Designing a minibinder against a CHRD domain-containing protein

The target is a CHRD domain-containing protein from a Deltaproteobacteria bacterium.

Target sequence: MARPWLGFLFALAACGDDAATATPDAAQPIPDAPAGLSTTCDGACKTTSITAAMAMTRTLDHGIYGVNRTPAGTLHIEVHKGGAAGCPTMTSPTPDYSLVLGAMPIPTSTAKSSSAGNLLDFKGDLLGGPLGKMATTVMLTPVAYKDGDFIALDIDLAFSPGTATGHIHAVHCASLDDP

Starting binder sequence: MDEKKLDEVVDLIFEEENKHSQDLLLKFVYEENFGEPPEDVIKFVEAFEEKQKEVDNEEELKEVLKELLEEFKE

Predicted complex (target, then binder):
Amino acid sequence: MARPWLGFLFALAACGDDAATATPDAAQPIPDAPAGLSTTCDGACKTTSITAAMAMTRTLDHGIYGVNRTPAGTLHIEVHKGGAAGCPTMTSPTPDYSLVLGAMPIPTSTAKSSSAGNLLDFKGDLLGGPLGKMATTVMLTPVAYKDGDFIALDIDLAFSPGTATGHIHAVHCASLDDP
Amino acid sequence: MDEKKLDEVVDLIFEEENKHSQDLLLKFVYEENFGEPPEDVIKFVEAFEEKQKEVDNEEELKEVLKELLEEFKE
Repeated sequence: MARPWLGFLFALAACGDDAATATPDAAQPIPDAPAGLSTTCDGACKTTSITAAMAMTRTLDHGIYGVNRTPAGTLHIEVHKGGAAGCPTMTSPTPDYSLVLGAMPIPTSTAKSSSAGNLLDFKGDLLGGPLGKMATTVMLTPVAYKDGDFIALDIDLAFSPGTATGHIHAVHCASLDDP
Repeated sequence: MDEKKLDEVVDLIFEEENKHSQDLLLKFVYEENFGEPPEDVIKFVEAFEEKQKEVDNEEELKEVLKELLEEFKE
């Protein structure tokens, strides 16, 4: 099956801001490069709270992620309400709502990035009829990342009927990794 | 499940590349149609994955899903 998601990946990766100032040519000091990405997340950083403001307003509070193989170097992030408390299994409850961020580049700094974004309304009382809506803009601001452990980020997504905004702390779930 | 909702779900499944996100959509389809015990949802998802191997387009995917819904109705 062909997937349109791959096109977004190339554009997002090209927009990344990595240590372009790593090799200064002047004898005088230059400003420090942008700060690298933290590997720790404490306090409010560990609390997922996404406000989905659509036909109704709902809060999503459980973040999980997996590592993609295709495309390599990207993450699959899901934020739920009403599903499993930890890593889901096939017998876990179906969540009321899910926000899916497909193929986010693994961050190396706090530089903003993007991904695909899709909001799913399994309960049927968020989107005003449709089961799902794709975001028209996706802005992801990395806060912290530790491979195999978690990703923390702030998000600002626009949809035609509304927005999804807030903070994600997503724990790694091996069941979400590409096989 | 009405035909419009089925069309929406088929579109979402067809575009979804992540297995877990696809499994969420399949579980939703199962629960909306049957509300059955968890072990039957596992069989449904596994049967879909096997039939999906030969699917090349969205119309074929829709037919696979309809076939499974009829099969599990029994």

All structures here are computed, and every statement about binding is a prediction drawn from them, not a measurement.

Variant 1. The swap is E31R, in the binder's second helix, where Glu31 hydrogen-bonds to target Thr94. Following E31R, the target is predicted to be bound about as well as by the starting design, which remains the running best. Arg31 hydrogen-bonds to the backbone of target Phe122 instead. Binder Lys27 gains a bond to the target's Thr89 backbone, while binder Leu25 loses its contact with Phe122. The gains and losses appear to cancel.

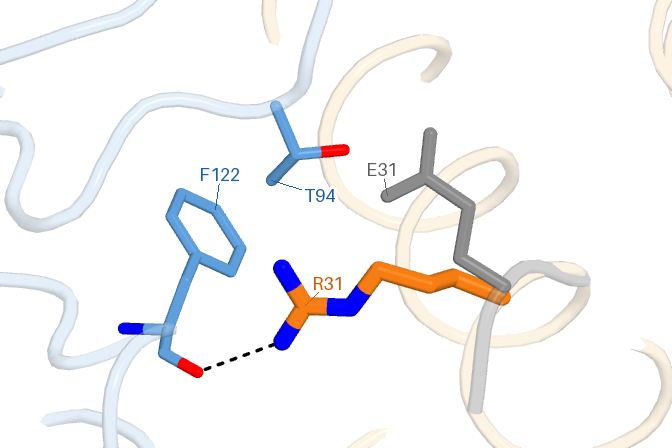
E31R beside target Thr94 and Phe122, with the old side chain in gray, the new one in orange and target residues in blue. Here and below, any dashes link polar atoms that lie close in one sampled model; the text counts only contacts that most of the models share.

Variant 2. N18H+P37L+P38G changes two binder loops. Asn18 lies against target His76 and hydrogen-bonds to it and to the Leu176 backbone. Pro37 has no steady contact, and Pro38 rests on target Thr91. In predicted binding, this is an improvement, and all three swaps are carried forward. His18 keeps the asparagine's contacts and also leans on Leu176, while Leu37 and Gly38 only graze the target. Binder His20 now presses against target Glu78, and binder Lys27 bonds to the target's Thr89 backbone. A ring that adds surface while preserving hydrogen bonds is a plausible cause, but the three swaps cannot be separated.

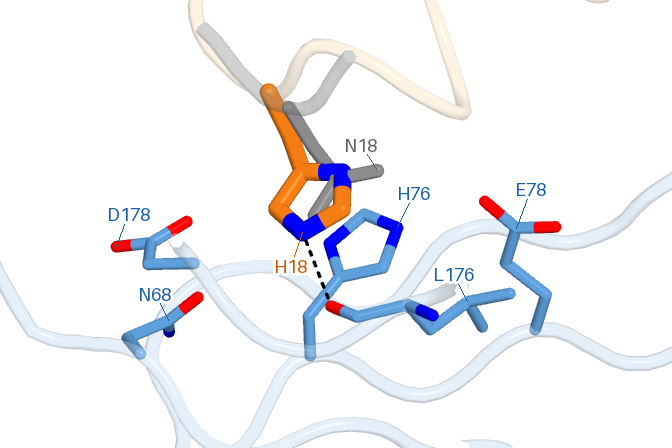
N18H among target Asn68, His76, Glu78, Leu176 and Asp178.

Variant 3. H20K+L24I+F28S alters the second helix. His20 hydrogen-bonds to target Glu78 and nestles against Pro88 and Leu176. Leu24 meets target Pro95, and Phe28 covers target Phe122 and Leu131. This variant is predicted to be a far weaker binder than the running best. Lys20 turns toward target Asn68, His76 and Leu176 and forms a salt bridge with Asp178, while binder His18 loses its hold on His76 and its bond to Leu176. Ile24 and Ser28 reach only Phe122. The salt bridge probably cannot repay the disrupted histidine contacts and the lost nonpolar surface.

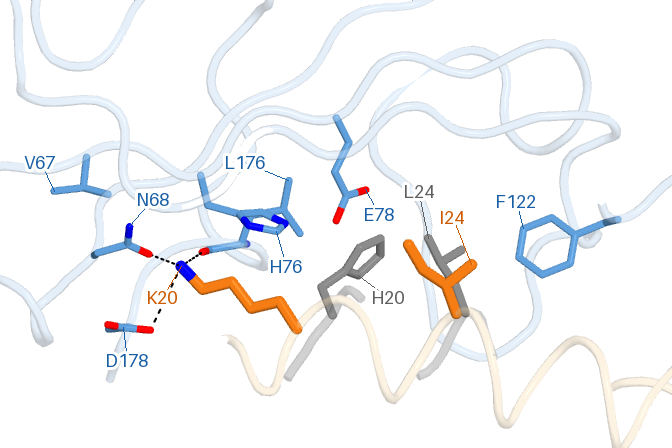
H20K and L24I with target Asn68, His76, Glu78, Phe122, Leu176 and Asp178.

Variant 4. H20N+S21R+F28L replaces His20 at target Glu78, Phe28 at target Phe122 and Leu131, and Ser21, which hydrogen-bonds to target His76 and Glu78. The prediction is that this greatly weakens binding. No reliable bound arrangement emerges, so there are no new contacts to read. Arginine may be too long for the serine's space, but two rings are removed at the same time.

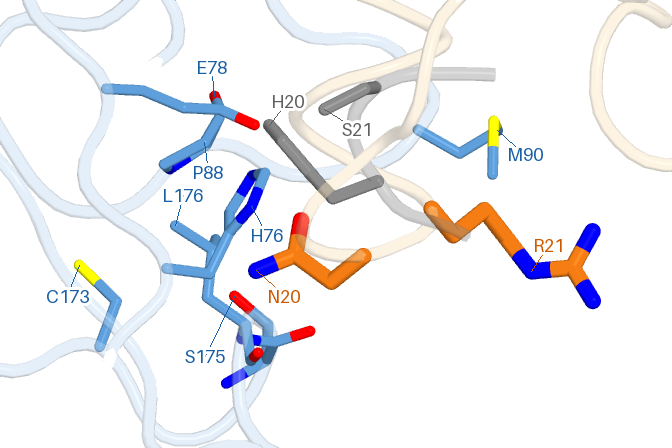
S21R and H20N laid onto the earlier design's pose, near target His76, Glu78, Pro88 and Leu176.

Variant 5. D23N+L25Y+K27Y stays in the second helix. Asp23 touches target Met90, and Leu25 touches target Phe122. Lys27 lies along Met90 and hydrogen-bonds to the target backbone at Thr89, Met90 and Ser92. Following these swaps, the target is expected to be bound far worse than by the running best. Tyr25 adds contact with target Leu120, but Asn23 only brushes Met90, and Tyr27 keeps none of the three bonds. Lysine's flexible amino group can serve several backbone carbonyls at once, so its removal is a likely cost.

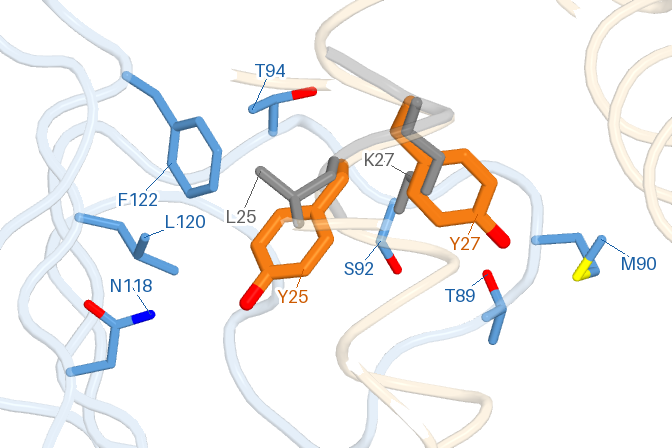
K27Y and L25Y with target Thr89, Met90, Ser92, Leu120 and Phe122.

Variant 6. H18Y replaces the loop histidine that touches and hydrogen-bonds to target His76 and Leu176. In terms of predicted binding, it is a step backward from the running best. Tyr18 settles against target Gly102 instead. Binder Ser21 loses both its hydrogen bonds, and binder His20 leaves target Pro88. Tyrosine is probably too long to sit where asparagine and histidine do, and its neighbors are disturbed as a result.

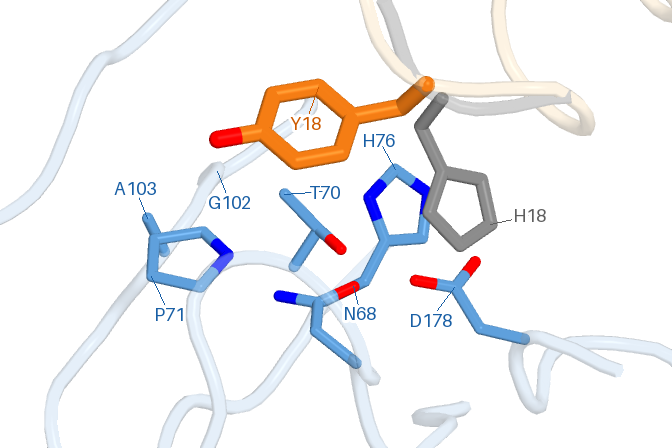
H18Y near target Asn68, His76, Gly102 and Asp178.

Variant 7. S21F+K27A+E31W replaces three hydrogen-bonding residues: Ser21 at target His76 and Glu78, Lys27 at the target's Thr89–Ser92 loop, and Glu31 at target Thr94. This variant is modelled as a much weaker binder than the running best. Phe21 finds target Val100 and Leu120, but Ala27 makes no lasting contact and Trp31 just skims Thr94. Binder His18 also loses its bond to His76. Small gains at binder Lys5 and Phe28 seem unable to offset so many lost bonds.

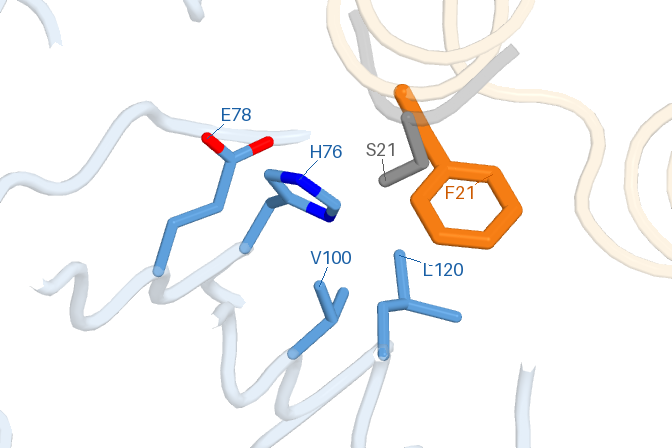
S21F with target His76, Glu78, Val100 and Leu120.

Variant 8. V9A+E15G+D23I spans the first two helices. Val9 and Glu15 lightly touch target Leu131 and Met134, respectively, and Asp23 rests on target Met90. The prediction is that this strengthens binding, and the variant becomes the running best. Ala9 still grazes Leu131, Gly15 has no steady contact, and Ile23 sits against Met90. Binder Lys5 gains a bond to the target's Gly129 backbone. Isoleucine should suit a greasy methionine better than a charged aspartate does, though its share of the gain is not isolated.

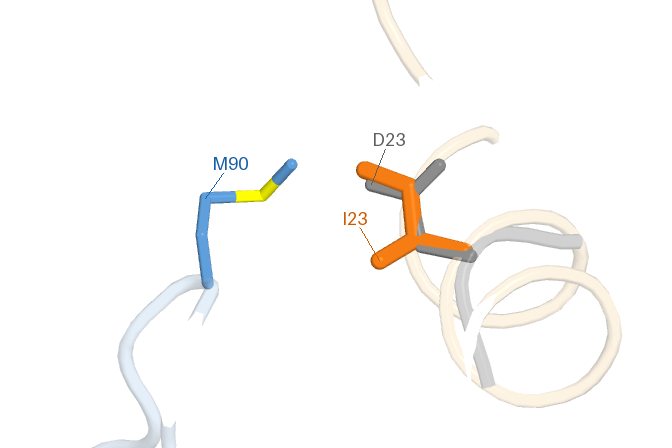
D23I beside target Met90.

Variant 9. In L24F+F28K+E39F, the outgoing Leu24 contacts target His80 and Pro95, and Phe28 contacts target Phe122 and Leu131. Glu39, in the third helix, brushes target Thr91. Following these swaps, the target is predicted to be bound worse than by the running best. Phe24 spreads over target Pro88, Thr94, Pro95 and Phe122. Lys28 touches Phe122 and bonds to its backbone but gives up Leu131, and Phe39 has no steady partner. The binder shifts, making new contacts through its Glu8, Glu16 and Glu17 while His18 loses His76 and its bond to Leu176. The added contacts apparently come at the price of better ones.

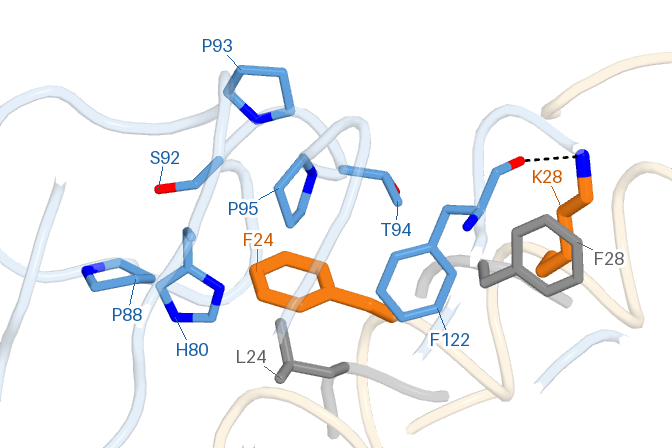
L24F and F28K with target His80, Pro88, Thr94, Pro95 and Phe122.

Variant 10. H18T+K27V+L37N replaces His18 at target His76 and Leu176, Lys27 at the target loop backbone, and Leu37, which by now rests on target Pro93. In predicted binding, it is a large step backward from the running best. Thr18 holds His76 but not Leu176, and Val27 only grazes target Met90 and Thr94. Asn37 bonds to the target's Ser92 backbone. One new bond is probably poor compensation for those lost at positions 18 and 27.

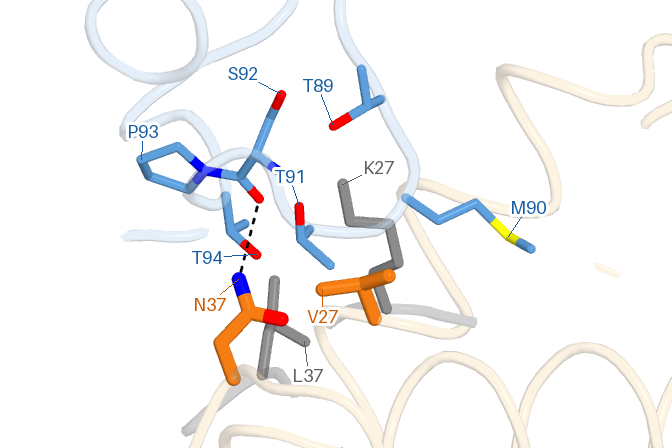
K27V and L37N along the target loop from Thr89 to Thr94.

Variant 11. S21V replaces the second-helix serine that hydrogen-bonds to target His76 and Glu78. This variant is predicted to be a stronger binder than the running best and takes its place. Val21 gives up both bonds and fits against target Val100, while binder Leu24 loses touch with target His80. The single swap shows that the serine's bonds are dispensable. Burying a compact nonpolar group is probably worth more here, especially as the binder's histidines still bond to His76 and Glu78. Phenylalanine also reached Val100 in variant 7, but it is bulkier and came with other losses.

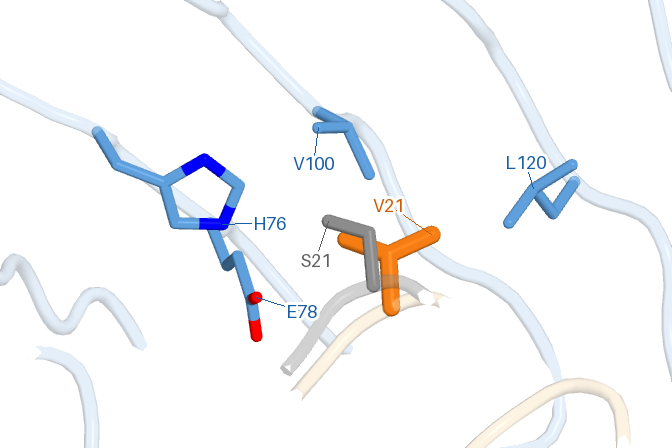
S21V with target His76, Glu78, Val100 and Leu120.

Variant 12. Y30W+N33E+V45I changes two second-helix residues with no steady target contact, along with third-helix Val45, which touches target Met90. The prediction is that this leaves binding essentially unchanged, and the running best stays. Ile45 keeps the Met90 contact, and the other two remain unengaged. Binder Lys5 loses its bond to target Gly129 and binder Leu37 leaves target Pro93, which suggests that both contacts are minor.

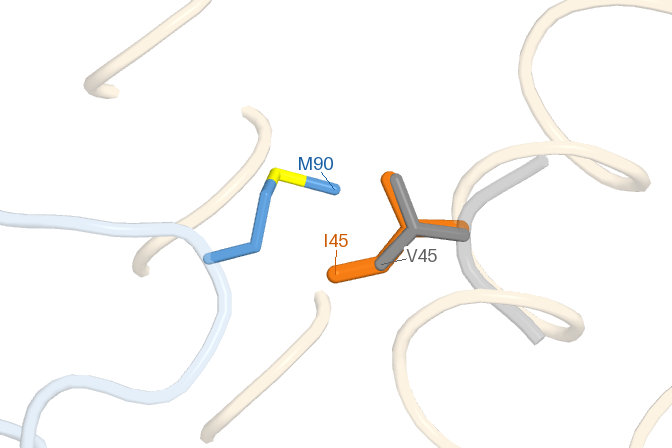
V45I beside target Met90.

Variant 13. L12I+I23M+F28V exchanges nonpolar residues: first-helix Leu12 at target Leu131, Ile23 at target Met90, and Phe28 at target Phe122 and Leu131. Following these swaps, the target is expected to be bound worse than by the running best. Ile12 adds target Leu120 and Met23 keeps Met90, but Val28 reaches only Phe122. Binder Leu25 picks up Phe122 and Leu131, while binder Lys5, Glu31 and Leu37 lose contacts. Valine may be too small to replace the ring that bridges this patch.

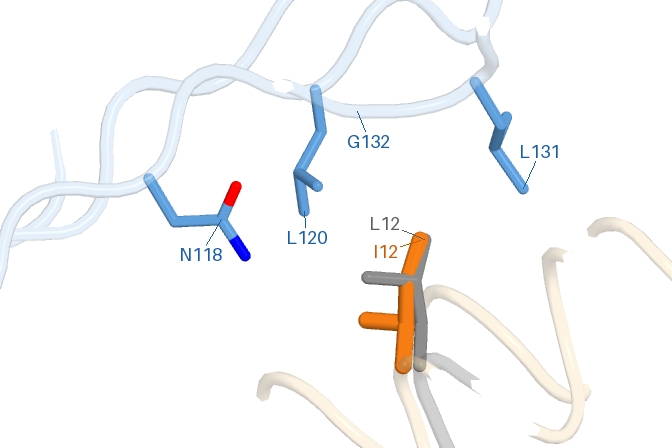
L12I with target Asn118, Leu120, Leu131 and Gly132.

Variant 14. L25V+E31R+L37M changes Leu25, now only grazing target Phe122 and Leu131, Glu31 at target Thr94, and Leu37 at target Pro93. In predicted binding, it is neither a gain nor a loss, so it is not kept. Val25 and Met37 make only glancing contacts, and binder Leu12 gains target Leu120. Arg31 again bonds to the Phe122 backbone, suggesting that either hydrogen bond will serve.

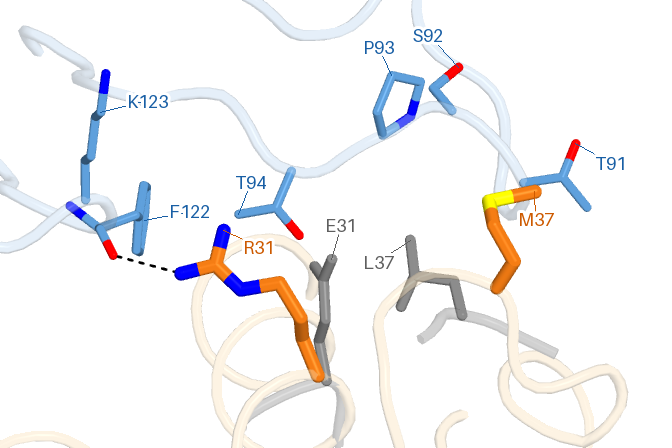
L37M and E31R with target Thr91, Pro93, Thr94 and Phe122.

Variant 15. V41S replaces a third-helix valine that just reaches target Met90. This variant is predicted to be no different from the running best in binding, and it is set aside. Ser41 makes no steady contact, and binder Lys27 loses its bond to the Met90 backbone. The lysine's two remaining bonds appear to be enough.

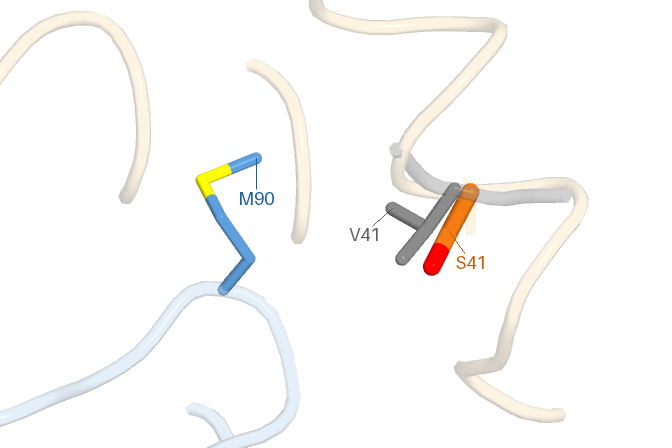
V41S near target Met90.

Variant 16. D11S changes a first-helix aspartate with no steady target contact. The prediction is that it leaves binding unchanged, and the running best stays. Ser11 is equally unengaged, so the charge here probably matters little to the interface.

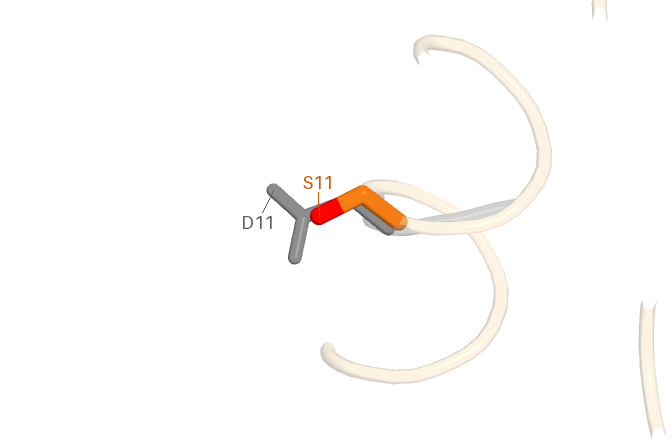
D11S, with no target residue close enough to be drawn.

Variant 17. H20N+L24T+F28E replaces His20 at target Glu78, Pro88 and Leu176, Leu24 at target Pro95 and Phe122, and Phe28 at target Phe122 and Leu131. Following these swaps, the target is predicted to be bound worse than by the running best. Asn20 keeps the Glu78 bond and the Leu176 contact but loses Pro88, while Thr24 and Glu28 touch only Phe122. These polar side chains probably cover the target's nonpolar surface less well.

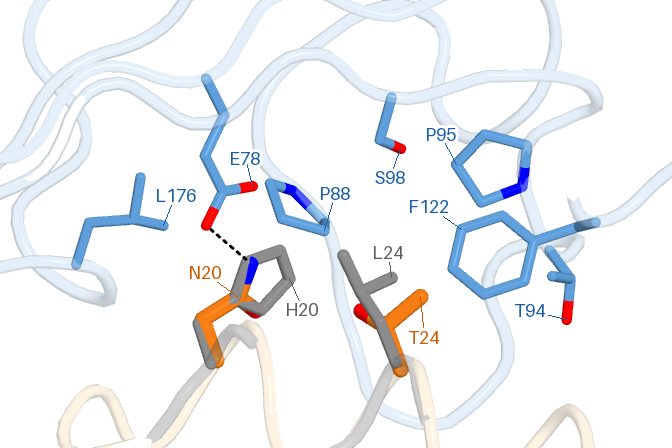
H20N and L24T with target Glu78, Pro88, Pro95, Phe122 and Leu176.

Variant 18. I13L+N33E+A47K changes one residue in each helix, none in steady contact with the target. In predicted binding, it is neither a gain nor a loss relative to the running best. The new side chains are also unengaged. The contacts of binder Lys5 and Leu37 disappear, again at no evident cost.

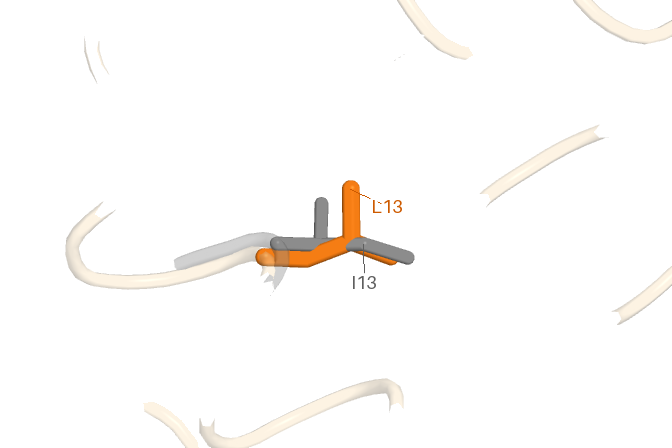
I13L, with no target residue close enough to be drawn.

The overall best is variant 11, which carries V9A+E15G+N18H+S21V+D23I+P37L+P38G. It is predicted to bind far better than the starting design, with a confidently modelled interface.

Final binder sequence: MDEKKLDEAVDLIFGEEHKHVQILLLKFVYEENFGELGEDVIKFVEAFEEKQKEVDNEEELKEVLKELLEEFKE

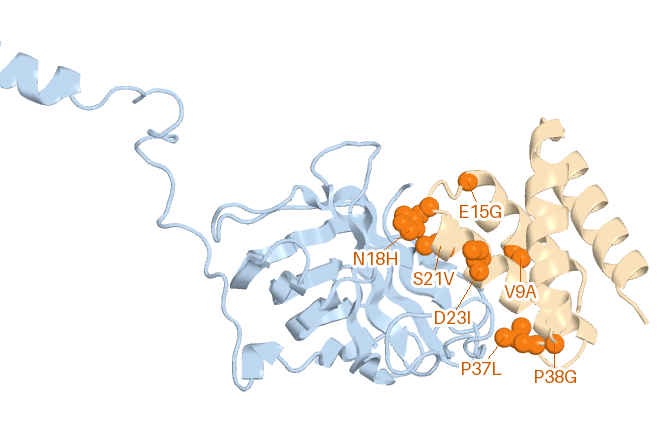
The final complex, with the target in pale blue, the binder in pale orange and the side chains that differ from the start as orange spheres.

The predictions favor a binder that engages the target mainly through its second helix and the loop just before it. They favor histidines at binder positions 18 and 20, which combine hydrogen bonds with close contact around target His76, Glu78 and Leu176, and a compact nonpolar residue at 21 facing target Val100. Along the target's Thr89–Ser92 loop, they favor Lys27 bonding to the backbone, with nonpolar side chains at binder positions 23, 42 and 45 around Met90. Binder Leu24 and Phe28, supported by Leu12, cover the nonpolar surface of target Pro95, Phe122 and Leu131. Binder positions 11, 13, 30, 31, 33, 41 and 47 tolerate the swaps tried in the variants predicted to bind equally well.

The predictions argue against tyrosine at binder position 18 and against replacing His20, Leu24, Lys27 or Phe28. Those four were changed only in combinations, so their individual importance is an inference, but every such variant is predicted to bind worse. New contacts should be avoided when they cost the histidines or the lysine their hold on the target.